User: Here is a 65-residue minibinder and its target, the Mpv17-like protein from Psyllidae.

Target: MRSQLNNFFKKCVHSIKTKPLQRGMAMYAVTYPTGSFIQQLLNKEQEKIDYRRIGKFTLFGSLVIAPGVNLWVNFVNRVFVGNSILHILGKVGLEQIIWAPIFYTVFYFGLTVMDGRPVADALLEVKTKAFHTYTVGLMVWPFLQLYNYSHVSDKNRIVFMAFFGLIWTVYLSYTKYVLGAGQDVELTSS

Starting binder: PAGLSDEELRRLITHAILTHLVFMEEFASDGENDERKKENGDDYDLTDEIDADFFAKQAAVDALV

Predicted starting complex, target first:
Amino acid sequence: MRSQLNNFFKKCVHSIKTKPLQRGMAMYAVTYPTGSFIQQLLNKEQEKIDYRRIGKFTLFGSLVIAPGVNLWVNFVNRVFVGNSILHILGKVGLEQIIWAPIFYTVFYFGLTVMDGRPVADALLEVKTKAFHTYTVGLMVWPFLQLYNYSHVSDKNRIVFMAFFGLIWTVYLSYTKYVLGAGQDVELTSS
Amino acid sequence: PAGLSDEELRRLITHAILTHLVFMEEFASDGENDERKKENGDDYDLTDEIDADFFAKQAAVDALV
């Protein structure tokens, strides 16, 4: 039993390091719980850490978002073949025009349905939150990506993107679970 | 959450951020690991080497926090 479990664990780690989809799923399986945990630590009105929320957020990130990102990256790399600055600007632009609206719609709709709420609530969540989150992302991500390409060495790009990716995940957890909770919180808070 | 001091919150958040960065570096350091696989062939197992490096980085994070 222990030998078989250890072999399974080593096989999973090997798969994570050699297969892009599994690697992406594992990365989101680390980033999303970390972001949810930090967001809950920052929420002073919350009495206890909600580990069910962390679990749902993690499953959604690893099983829904990561496969979606993998598909998007494969698609965009077929459209923009090359590594020039113009190709990078094209990838960033297309990501913001096409992928970002899809991501925020799936994010708010999917997590709301995953919480067991009816479709009407999921559509309202998208309607009330997705555009705001999208506009904040438009103010942030193009500049971060341009800065990363222009001023961050190849050596440090992983750390740069991981740090800001985590901050963004904390923000997403905040917008989903804190901002506008029950709509009354957004209307009554500054 | 309730019952945590500001210092406890800062320590927990700092530890979480640094732990996350260690994990992301481990998952995203494919170029160096791929090069070692090319040099040593397909039979070379990087899993044990990577595990040791990961735990060393995690221990450093724990010491900093």

How does the binder sit?

Model: Its first helix lies across a largely hydrophobic, helical face of the target. Binder L9, L12, I13 and A16 cover the patch around target I38, L41 and L42. Binder H20 hydrogen-bonds to target T31, while binder F23, M24 and F27 rest around target M27 and V30. Binder D6, E26 and D48 form salt bridges with target K44, K17 and K10, respectively.

All structures and binding effects here are computed predictions, not experimental measurements. Each round makes one or more swaps in the best design so far, called the reference.

User: Say we put A16N/H20E into the binder. Gain, loss, or no real change?

Model: A predicted loss. Binder A16 touches target I38, and H20 nestles among target V30, T31, T34, A162 and L166. After the swaps, the binder cannot be placed reliably. Burying an amide and a charge in such greasy surroundings is probably costly, though their effects cannot be separated.

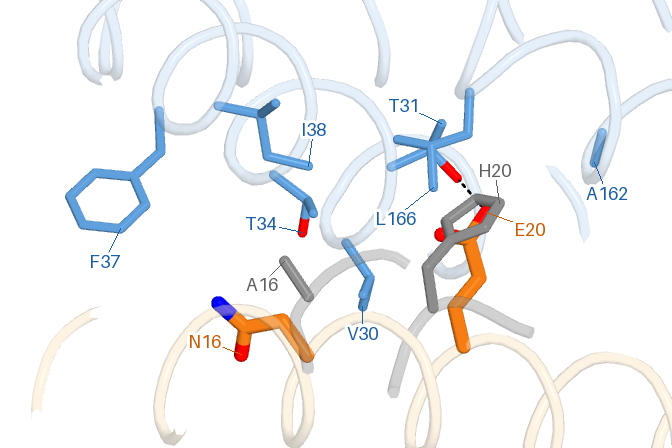
A16N/H20E near target T31, T34, I38 and L166, with old side chains gray, new ones orange and target residues blue. Here and below, any dashes link polar atoms that lie close in one sampled model; the text follows the consensus of the predictions, so the two can differ.

User: Relative to the reference, is H20M a tighter or a looser binder?

Model: Looser, as modelled, again with no dependable pose. Methionine is hydrophobic but cannot reproduce histidine's hydrogen bond to target T31, which suggests that this site wants the ring's shape and polarity.

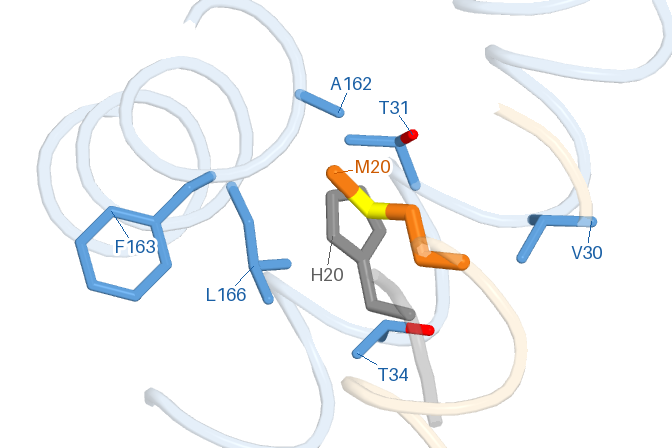
H20M among target V30, T31, T34, A162 and L166.

User: Is E26Y deleterious to binding?

Model: No, it is predicted to be highly advantageous, and it becomes the reference. Binder E26 gives up its salt bridge to target K17, and the tyrosine finds no lasting partner. The pose shifts, with binder D34 gaining a salt bridge to target R23 and binder L21 leaving target A162. The benefit may come from that repositioning, since no contact of the tyrosine explains it.

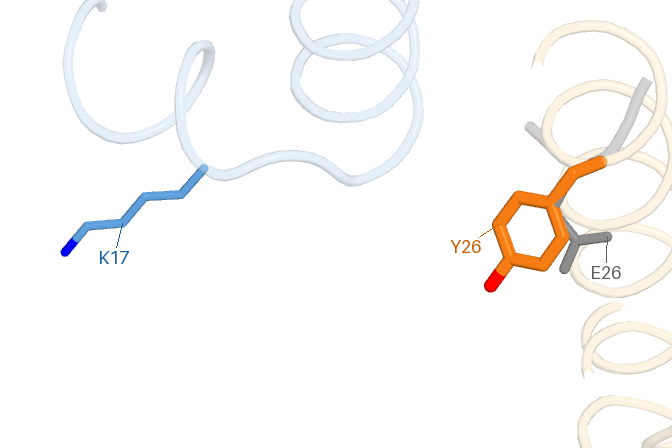
E26Y beside target K17.

User: Does D30L reduce how well the binder holds on?

Model: No, the predicted hold becomes firmer, and the swap is carried forward with E26Y. Binder D30 pairs with target K19 and R23, whereas leucine lies against target K17 and R23. Binder D51 also gains a salt bridge to target K17. Lysine and arginine have long hydrocarbon stems, so a leucine can plausibly do more here than exposed salt bridges that compete with water.

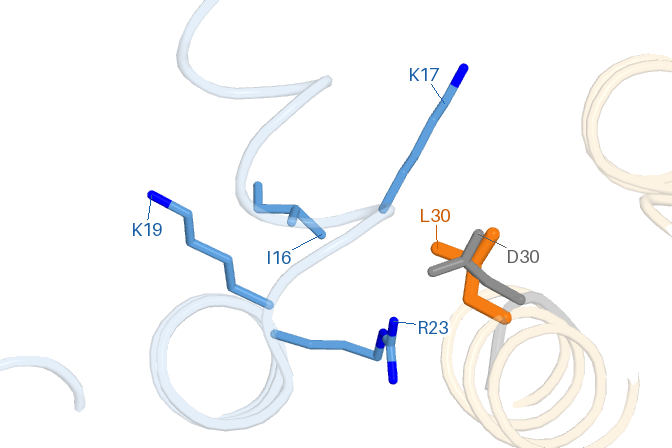
D30L with target I16, K17, K19 and R23.

User: Suppose we introduce E25F/F27W. Gain, loss, or no real change?

Model: A computed loss. Binder position 25 touches target V159 either way. Binder F27 spans target I16, R23, A26, M27 and V30, and tryptophan keeps all but I16. Binder H20 and M24 also lose target V30, and binder A28 loses target I158. The added bulk may lever the helix away, but neither swap is tested alone.

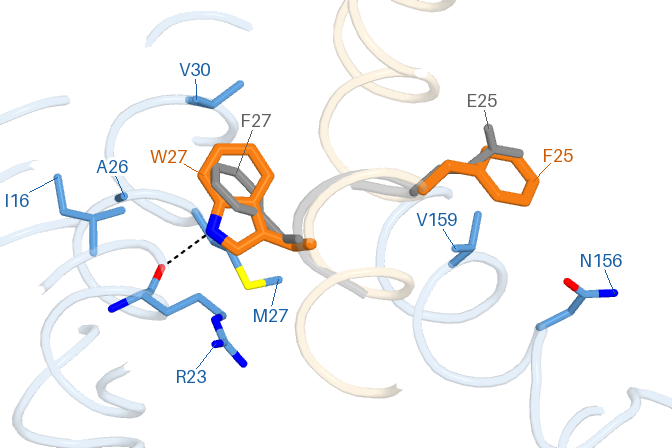
E25F/F27W with target I16, R23, M27, V30 and V159.

User: Does L4G/E32R bind more tightly or more loosely than the reference?

Model: Neither; predicted affinity is about the same, so the reference stands. Binder L4 only grazes target L41, leaving glycine little to lose. Binder E32 brushes target K155, while arginine rests against it and hydrogen-bonds to its backbone. That bond may be worth little, or be offset as binder P1 loses target I49 and binder A2 loses its backbone bond to target E47.

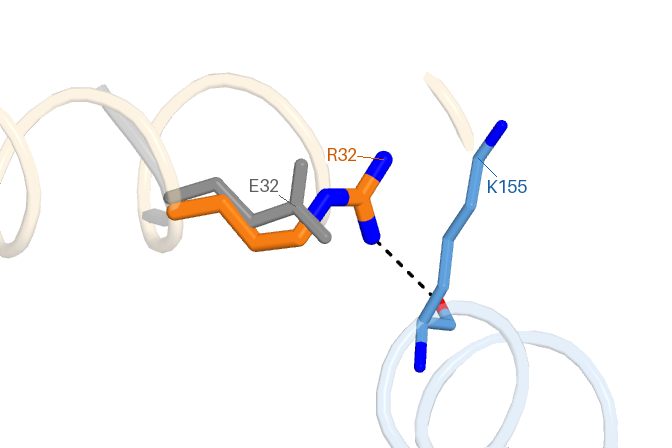
E32R beside target K155.

User: Is L21I/L30W deleterious?

Model: Yes, it is predicted to be. Binder position 21 stays at the fringe, skimming target V159 and, as isoleucine, F163 too. At binder position 30, tryptophan keeps target K17 but loses R23, and binder T47 slips off target K17. The large ring may fit poorly, and isoleucine's branching is less favorable in a helix, so either could contribute.

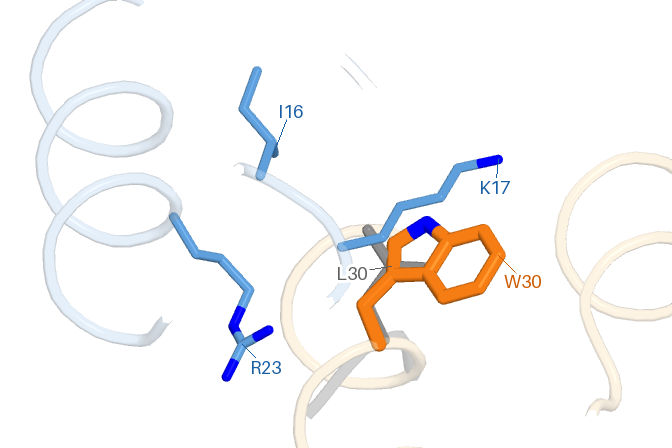
L30W with target I16, K17 and R23.

User: Does S29E weaken the binder's hold?

Model: No, the modelled hold is essentially unaffected. Neither serine nor glutamate at this helical position keeps any contact with the target, which is probably why the added charge is tolerated. The swap is not kept.

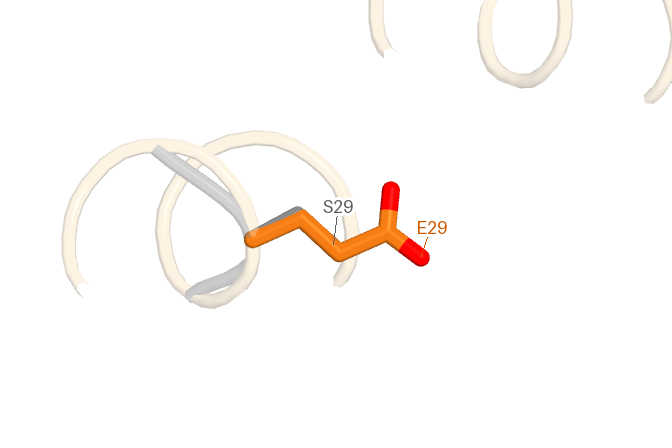
S29E, with no target residue near enough to show.

User: Say we make P1V. Gain, loss, or no real change?

Model: No real change is predicted, and proline stays. In the binder's opening loop, P1 rests on target L41 and I49. Valine keeps both, reaches target K48 and forms backbone hydrogen bonds with target Q40, L41 and N43, while binder A2 loses its bond to target E47. New bonds at a mobile chain end may do little more than replace bonds to water.

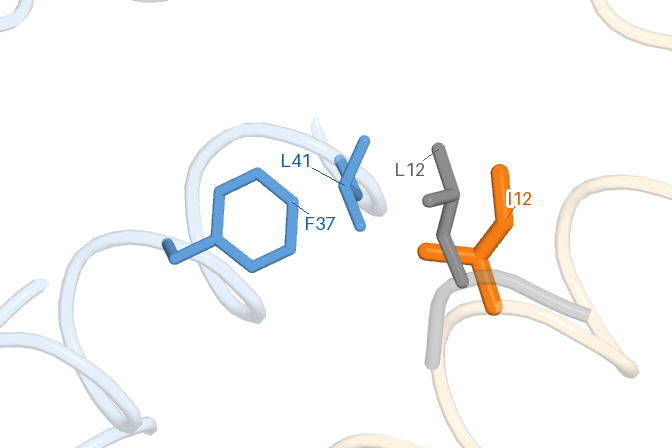
L12I beside target F37 and L41.

User: That puts P1V ahead of its turn, as L12I/F23I precedes it on the same reference. Is that pair tighter or looser?

Model: Looser, by prediction. Binder I12 keeps leucine's contact with target L41 and adds F37, and binder I23 still touches target V30. However, binder F27 loses target V30, and binder L30 and D34 both lose target R23. Two side chains branched close to the backbone may disturb how the helix sits, though neither can be blamed alone. The reference is thus unchanged going into P1V.

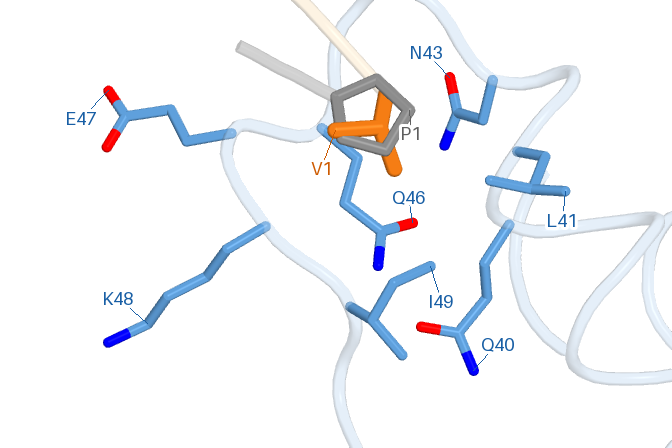
P1V with target Q40, L41, N43, K48 and I49.

User: Is F27L deleterious to binding?

Model: Yes, according to the prediction. Leucine retains target R23 and M27 but misses I16, A26 and V30, and binder H20 loses target V30 as well. Binder I13, I17 and L21 pick up contacts without making good the loss. Phenylalanine seems to have the size and flat shape to span this patch.

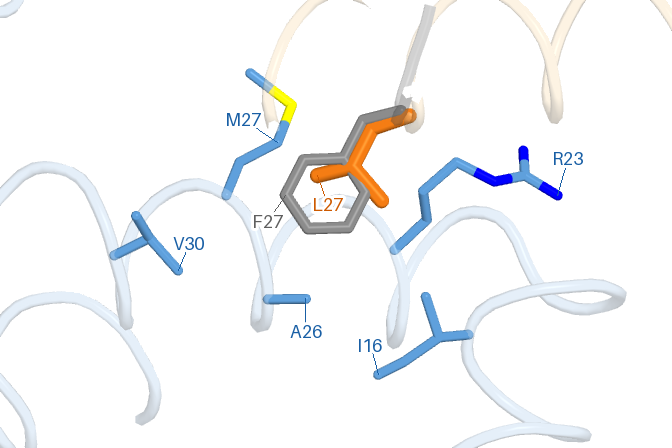
F27L among target I16, R23, A26, M27 and V30.

User: Does L30P reduce the hold on the target?

Model: Yes, the expected hold is greatly reduced. Proline loses leucine's contacts with target K17 and R23, and binder F27 and D34 also part from R23. Lacking a backbone amide hydrogen, proline probably distorts the helix, which would explain why the damage spreads to its neighbors.

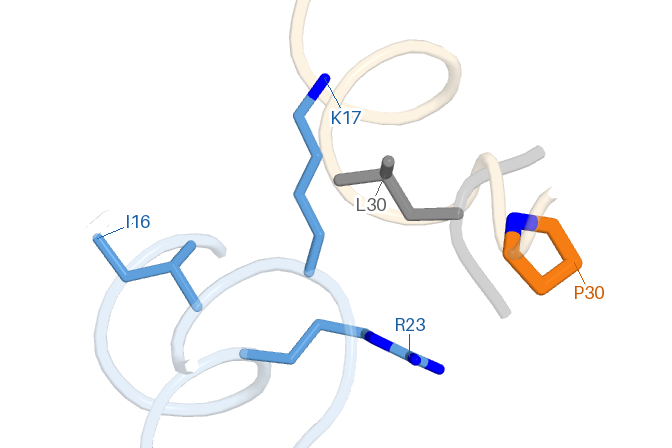
L30P with target I16, K17 and R23.

User: Suppose we build in P1Q. Gain, loss, or no real change?

Model: No real change in computed binding, so the reference stays. Like proline, glutamine touches target L41 and I49. It adds hydrogen bonds to the target backbone at Q40, L41, N43 and Q46, while binder A2 loses its bond to target E47. This chain end appears to accept quite different side chains.

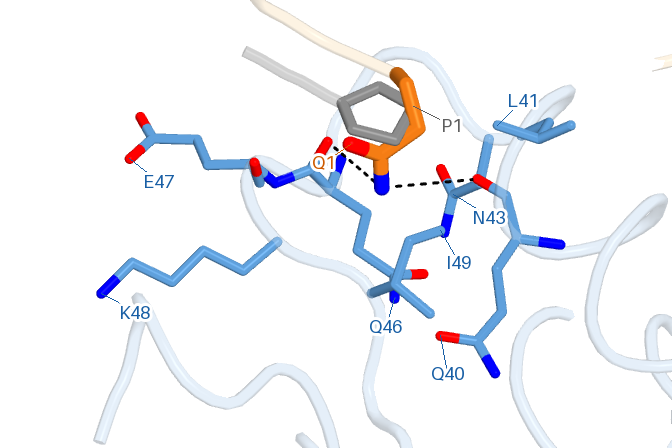
P1Q with target Q40, L41, N43, Q46 and I49.

User: Is M24N tighter or looser than the reference?

Model: Looser, as predicted. Binder M24 lies against target M27, V30 and A162. Asparagine no longer reaches V30, and binder H20 and F27 lose it too, although binder I17 and L21 gain contacts. A short polar side chain probably suits this hydrophobic center poorly.

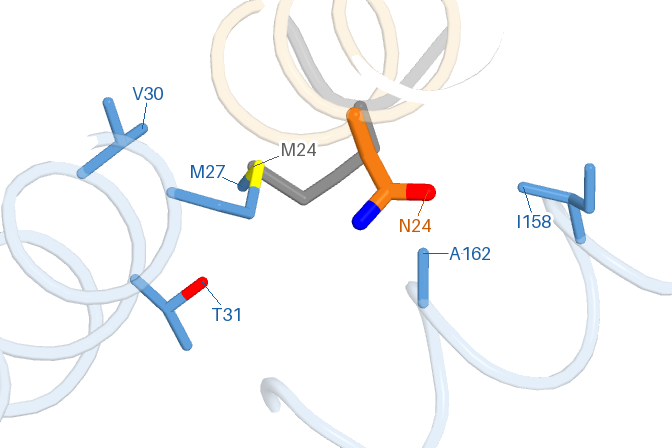
M24N near target M27, V30 and A162.

User: Is M24E deleterious?

Model: Yes, it is modelled as deleterious. Glutamate keeps target M27 and A162, but binder positions 20, 24 and 27 again lose target V30. An amide and an acid fare similarly, so the likely common cause is the loss of methionine's nonpolar reach.

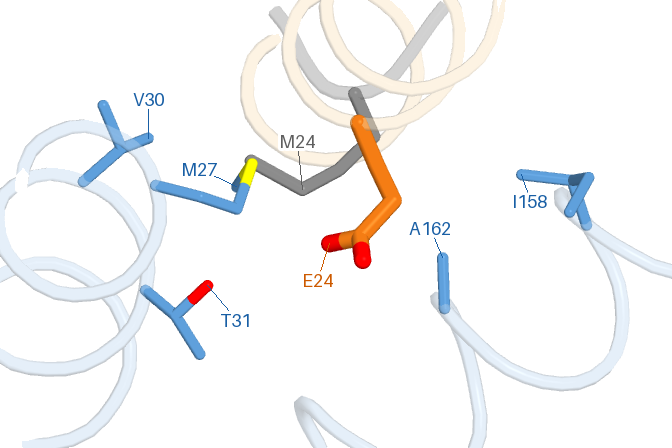
M24E near target M27, V30 and A162.

User: Does A2N/K37Q loosen the binder's hold?

Model: No, the predicted hold is firmer, and this becomes the reference. Binder N2 still touches target E47, but its backbone bond moves to target Q46. Binder K37 has no steady partner, whereas glutamine hydrogen-bonds to target K17. Binder L30 and D34 leave target R23, gaining target V13 and K17, respectively. Removing a positive charge near K17 may help, but the credit belongs to the pair.

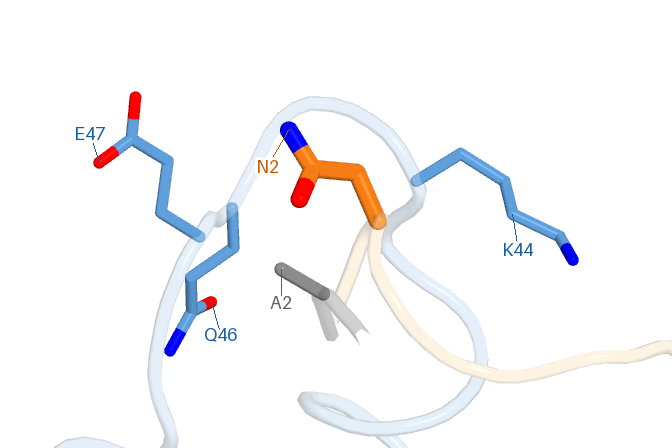
A2N with target K44, Q46 and E47.

User: Which design comes out best overall?

Model: The one carrying A2N/E26Y/D30L/K37Q, which has a confidently modelled interface and is predicted to bind far better than the start.

Final binder: PNGLSDEELRRLITHAILTHLVFMEYFASLGENDERQKENGDDYDLTDEIDADFFAKQAAVDALV

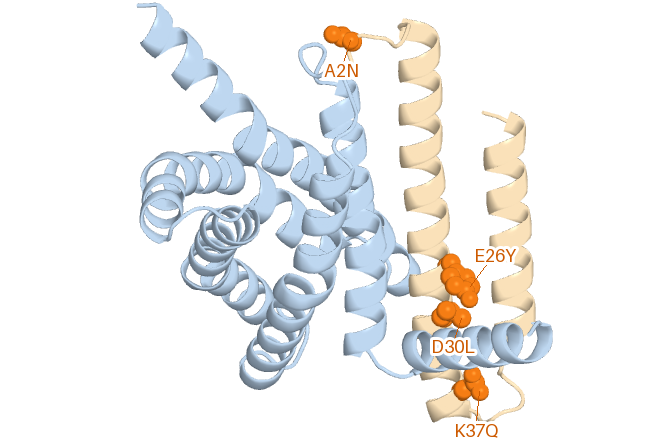
The whole final complex, with the target pale blue, the binder pale orange and side chains that differ from the start as orange spheres.

User: What does this target want from a binder?

Model: The predictions favor an unbroken helix centered on binder H20, M24 and F27: a hydrogen-bonding ring for target T31, a long nonpolar side chain over target M27 and V30, and a phenyl ring spanning target I16 to V30. Binder L9, L12 and I13 extend the hydrophobic contact to target L41.

Around target K17, they favor leucine at binder position 30, tyrosine over glutamate at 26, and Q37 when accompanied by N2 in the opening loop. Binder positions 1 and 29 tolerate the swaps tried, without benefit.

They disfavor replacing binder H20, making position 24 polar, shrinking F27 and, above all, putting proline at 30. The paired swaps that bring tryptophan or isoleucine into the contact helix are also predicted to weaken binding.